A binder for this site on vacuolar protein-sorting-associated protein 25 from Kluyveromyces must cover two kinds of surface at once. One is largely nonpolar, made of isoleucine, phenylalanine and proline and bordered by glutamines; the other is a polar loop bearing a positively charged arginine. The binder considered here is a nanobody, and both chains are numbered sequentially, without an antibody numbering scheme.

Target sequence: MSKSPKVPQIYKFPPLYTPQTNKLIRKQQLQTWESIILQICSQLSKWCISKNGKIYDTNSGELIISLFENDEIQRSCSQEFQQEIWNYMLQNGTALQLKDSEDSTLMAIFWESLDSWSSTILEWCESTGKLNQVITIYEICESDENINCKFYGMPSSFCLLVLQRLVDRNRATLLKDQGKVVGVKIV

Starting nanobody: QVQLQESGGGSVQAGGSLRLSCVASGSSIRNMDMDWYRQAPGKQRELVAGITSDGSAIYGDFVKGRFTISRDNAKNTVYLQMDSLKPEDTAVYYCAAWGLISMANPQEYWGHGTQVTVSS

The structures and binding effects that follow are plausible, but all are computed and none is measured.

In the starting design, CDR3 residues W98, L100, M103 and P106 cover the nonpolar patch around target I10, F13, P14 and P15 and reach the helix carrying I25, Q28 and Q29. Binder D35 forms a salt bridge with target R75, flanked by binder L47 and I58, while binder D33 and T52 meet target T18. Each mutant is made from the best design so far and compared with it.

The first mutant carries P106→D, replacing a CDR3 proline that rests against target I10 and F13. Should the binder carry this substitution, its predicted affinity will fall. The aspartate keeps the contact with F13 but loses I10, and a new contact between binder M103 and target T32 does not compensate. A carboxylate is probably ill suited to such nonpolar neighbours.

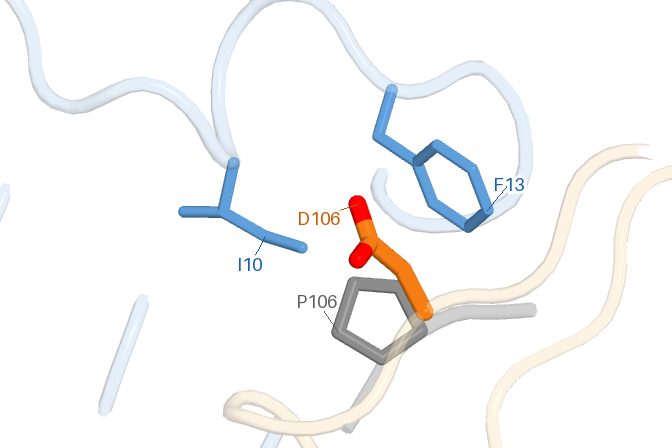
P106→D beside target I10 and F13, with the old side chain gray, the new one orange and target residues blue. Dashes in these pictures mark polar contacts in a single prediction; a bond that most other predictions lack is treated as absent in the text.

P106→Y exchanges the same proline, lying on target I10 and F13, for an aromatic residue. Put simply, the modelled binder sticks to the target more tightly. Tyrosine retains both contacts and adds a hydrogen bond to the backbone of I10, while binder L47 gains contact with target R75. The ring presumably supplies nonpolar cover and the hydroxyl a polar anchor. Y106 is carried forward.

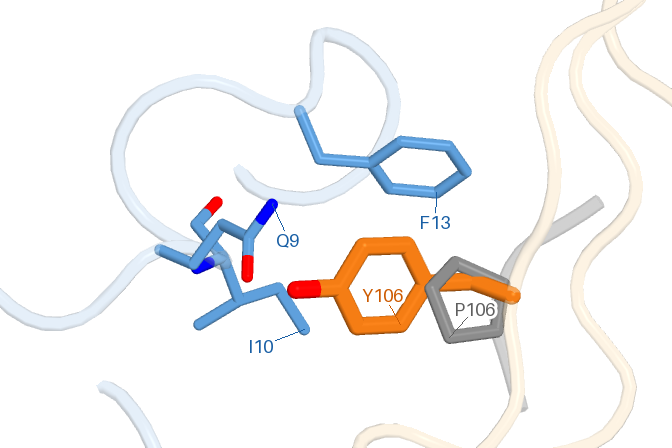
P106→Y with target Q9, I10 and F13.

G99→Y puts a large ring in place of a CDR3 glycine that only grazes target F13. This substitution likely disfavors complex formation. The tyrosine makes no more of F13 than glycine does. Binder L100 gains target P15, but binder L47 loses its backbone hydrogen bond to target Q74 and its contact with R75, suggesting that the bulk disturbs how the nanobody sits.

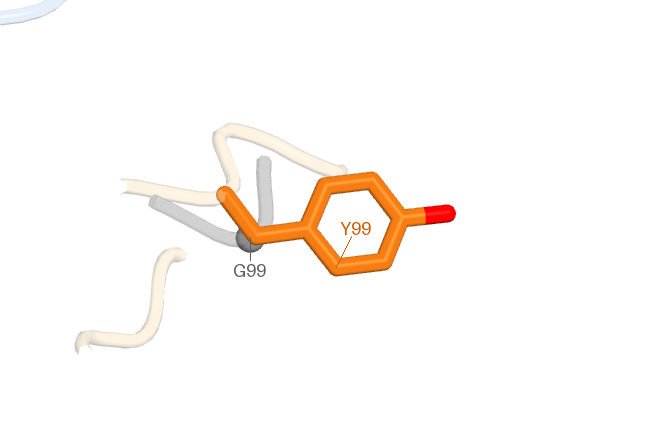
G99→Y, with no target residue near enough to be drawn.

W98→F shrinks the CDR3 ring that lies across target F13, P14 and P15. The mutant is predicted to behave as a binder about equivalent to the best design so far. Phenylalanine reaches all three residues, so a single ring appears sufficient. Elsewhere, binder D33, L100 and M103 gain contacts with target T18, P15 and T32 respectively, while L47 loosens from the target's arginine loop and L100 leaves target I25. Tryptophan is retained.

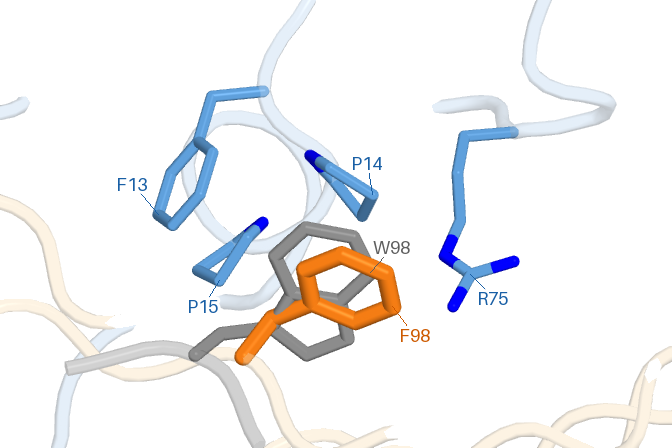
W98→F with target F13, P14, P15 and R75.

W98→S replaces that tryptophan, and its cover of target F13, P14 and P15, with a small polar residue. If the binder is edited in this way, it is expected to bind far less strongly. No reliable arrangement of the complex emerges, so new contacts cannot be described. Together with the phenylalanine result, this suggests that the patch needs a broad nonpolar face, which serine cannot offer.

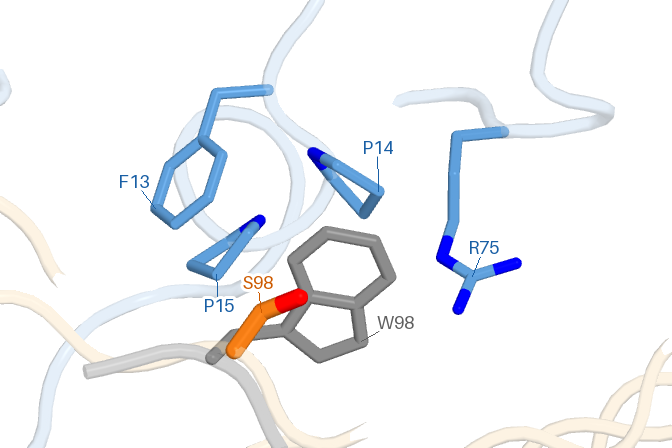
W98→S with target F13, P14, P15 and R75.

The next mutant combines L100→M, M103→Q and Q107→V in CDR3. L100 contacts target F13, Q20 and I25; M103 lies against target I10, Q28 and Q29 and hydrogen-bonds to Q28 through its backbone; Q107 merely brushes target F13. The modelled binder should bind far less avidly than the best design so far. Its placement on the target is uncertain. Altering two well-engaged nonpolar side chains may be responsible, but no single substitution can be blamed.

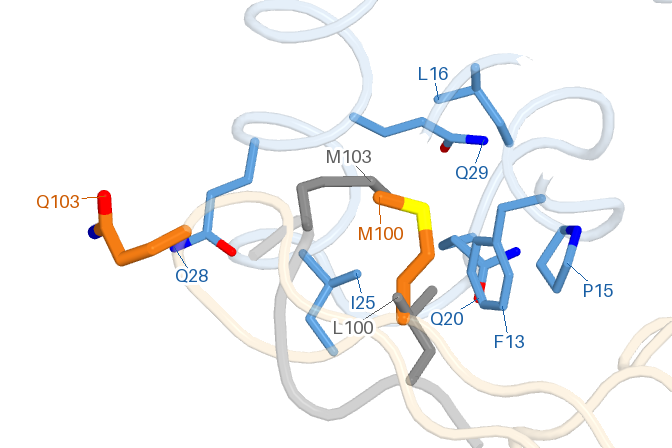
L100→M and M103→Q with target F13, P15, L16, Q20, I25, Q28 and Q29.

S102→R lengthens and charges a CDR3 residue that sits at the edge of target Q28. Should the binder carry it, its computed affinity will fall sharply. Arginine makes only glancing contact with target I25 and Q28, and the hydrogen bond from binder Y106 to the target I10 backbone disappears. The long side chain may displace CDR3 while finding no partner of its own.

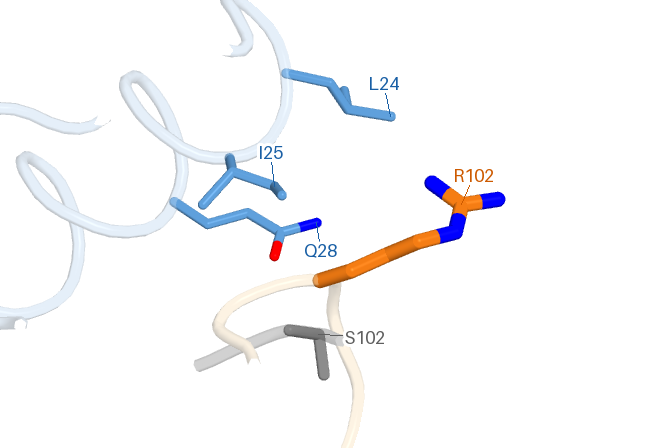
S102→R with target L24, I25 and Q28.

G99→S adds a small polar side chain where the binder's glycine skims target F13. Put simply, the mutant is predicted to stick about as tightly as before. Serine is just as marginal to F13, and the other contacts are unchanged, so a small group seems to be accommodated. Glycine stays.

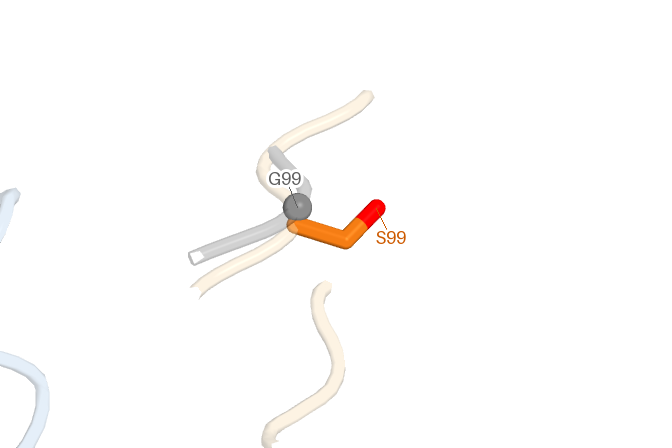
G99→S, with no target residue within drawing range.

Q107→I makes a CDR3 residue nonpolar where it has only slight contact with target F13. The substitution likely disfavors formation of the complex. Isoleucine comes no further into the interface. The surrounding contacts shift just as they do with W98→F, including the loosening of binder L47 from target Q74 and R75. Since that mutant holds its ground, the contacts alone do not explain this result.

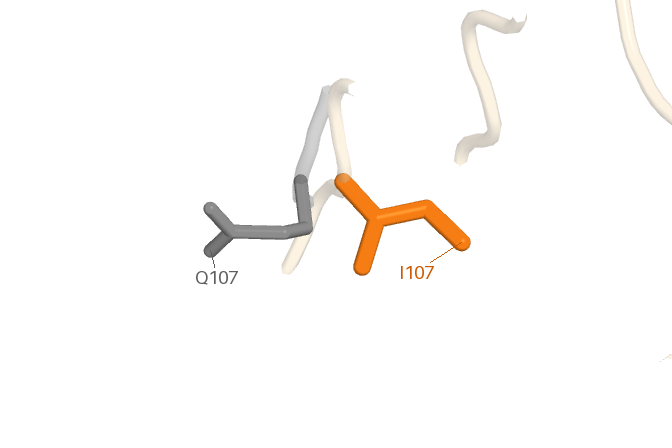
Q107→I, with no target residue close enough to appear.

G99→V introduces a branched side chain at the glycine bordering target F13. In the prediction, this mutant behaves as a compromised binder. Valine remains peripheral, and the only new contact joins binder M103 to target T32, which does not account for the decline. With serine tolerated and both valine and tyrosine unfavorable, the likeliest reading is that the loop accepts only small residues here.

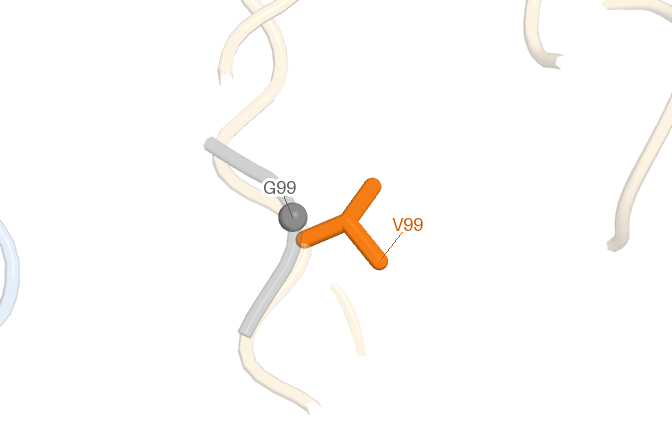
G99→V, with no target residue near enough to be shown.

D35→W, L100→M and S102→K are made together. Binder D35, in CDR1, pairs with target R75; L100 contacts target F13, Q20 and I25; and S102 grazes target Q28. Edited in this way, the binder is expected to bind much less strongly. No dependable model of the complex results. Removing the salt bridge and placing a long cation at 102 are both plausible causes, although their effects cannot be separated from each other or from that of L100→M.

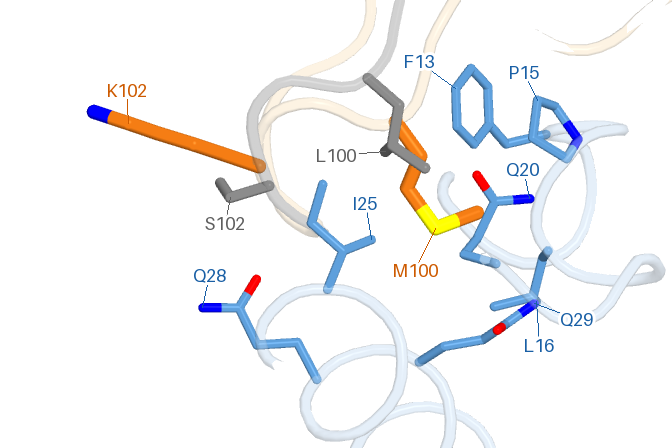
L100→M and S102→K with target F13, P15, L16, Q20, I25, Q28 and Q29.

D35→E keeps the negative charge that pairs with target R75 but extends the side chain by one methylene. The binder with this substitution should, by prediction, bind far less avidly than the best design so far. It cannot be positioned on the target with any confidence. Charge alone therefore seems insufficient, and the salt bridge may depend on the shorter reach of aspartate.

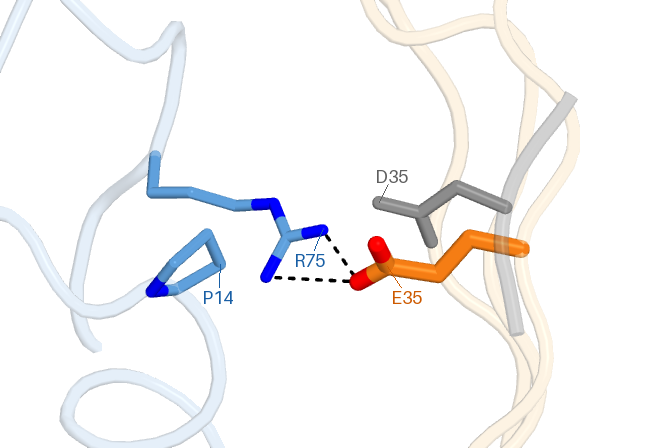
D35→E with target P14 and R75.

Another mutant joins D33→M in CDR1, I58→K in CDR2 and I101→E in CDR3. In the best design so far, D33 rests against target P15, I58 lies along target R75, and I101 scarcely reaches target I25. Should the binder carry all three, its predicted affinity will rise. M33 keeps the contact with P15, K58 leaves R75 and just reaches target S76, and E101 remains marginal to I25. Methionine may suit the proline ring better than a carboxylate does, and the two new charged residues may sit comfortably in water, but no contribution is isolated. All three are carried forward.

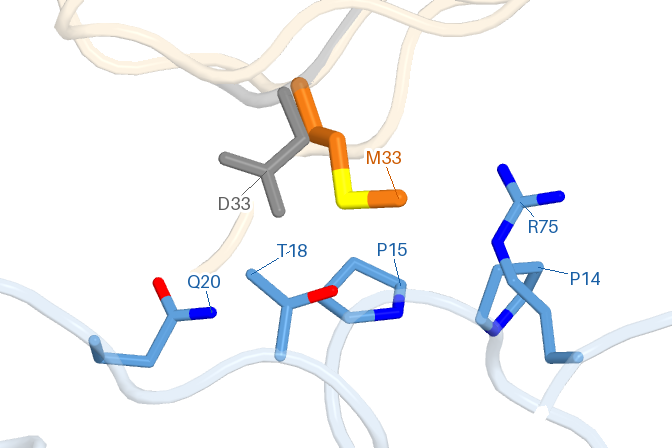
D33→M with target P14, P15, T18, Q20 and R75.

K58→N removes the charge from the newly installed lysine, which lies at the fringe of target S76. Put simply, the modelled binder sticks to the target much as before. Asparagine makes only slight contact with target R75. The positive charge at 58 thus seems dispensable, though lysine is retained.

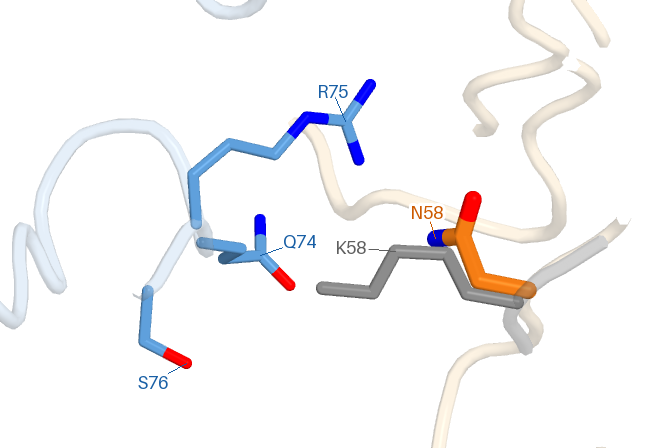
K58→N with target Q74, R75 and S76.

W98→L, L100→A and M103→T shorten three CDR3 side chains that together cover target I10, F13, P14, P15, Q20, I25, Q28 and Q29. The combination likely disfavors complex formation severely. No trustworthy bound structure is obtained. The loop probably loses too much nonpolar surface, although the share of each substitution is unknown.

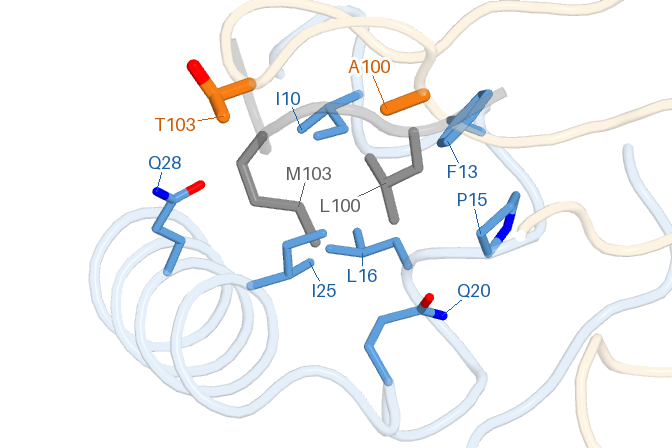
M103→T and L100→A, laid onto the earlier design's pose, with target I10, F13, P15, L16, Q20, I25 and Q28.

S102→Q places a longer, neutral side chain where the binder's serine brushes target Q28. The mutant is predicted to behave as a poorer binder than the best design so far. Glutamine stays marginal to Q28, and although binder D54 gains contact with target T21, binder Y106 again loses its hydrogen bond to target I10. Because arginine breaks the same bond, length seems to matter here, with greater size or charge perhaps worsening the penalty.

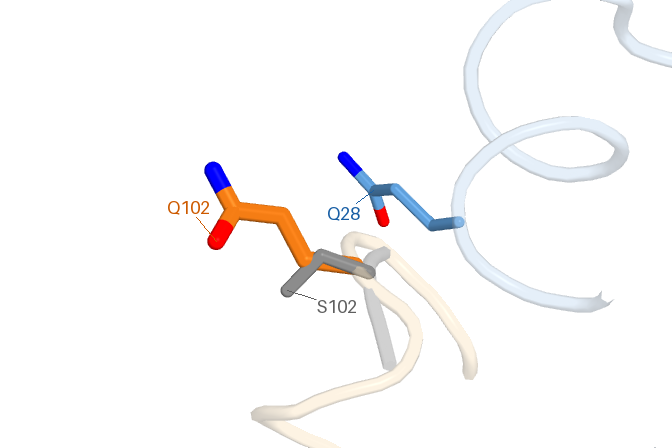
S102→Q with target Q28.

The best design overall carries D33→M, I58→K, I101→E and P106→Y. It is predicted to bind far better than the starting nanobody, although its interface is modelled with only moderate confidence.

Final nanobody: QVQLQESGGGSVQAGGSLRLSCVASGSSIRNMMMDWYRQAPGKQRELVAGITSDGSAKYGDFVKGRFTISRDNAKNTVYLQMDSLKPEDTAVYYCAAWGLESMANYQEYWGHGTQVTVSS

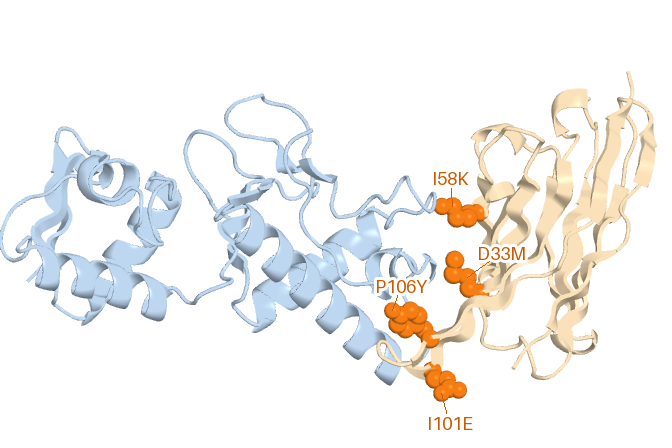
The whole final complex, with the target pale blue, the binder pale orange and side chains that differ from the start as orange spheres.

For this target, the predictions favor broad nonpolar cover from CDR3 together with a closely fitted salt bridge. Binder position 98 calls for an aromatic ring, tryptophan or phenylalanine, over target F13, P14 and P15. Position 106 favors a tyrosine that covers target I10 and F13 and hydrogen-bonds to the I10 backbone. L100 and M103 extend the interface to the target's I25–Q29 helix and are best kept, though they are varied only in combinations. At the polar end, the models prefer aspartate at binder position 35 opposite target R75, with framework L47 lying against the same loop. Methionine at 33 and glutamate at 101 are favored as part of a group, and position 58 accepts lysine or asparagine.

The predictions argue against a small polar residue at 98, a carboxylate at 106, a longer acid at 35, and isoleucine at 107. They also discourage branched or bulky residues at 99 and long ones at 102, where small side chains are preferred even though these positions hardly meet the target.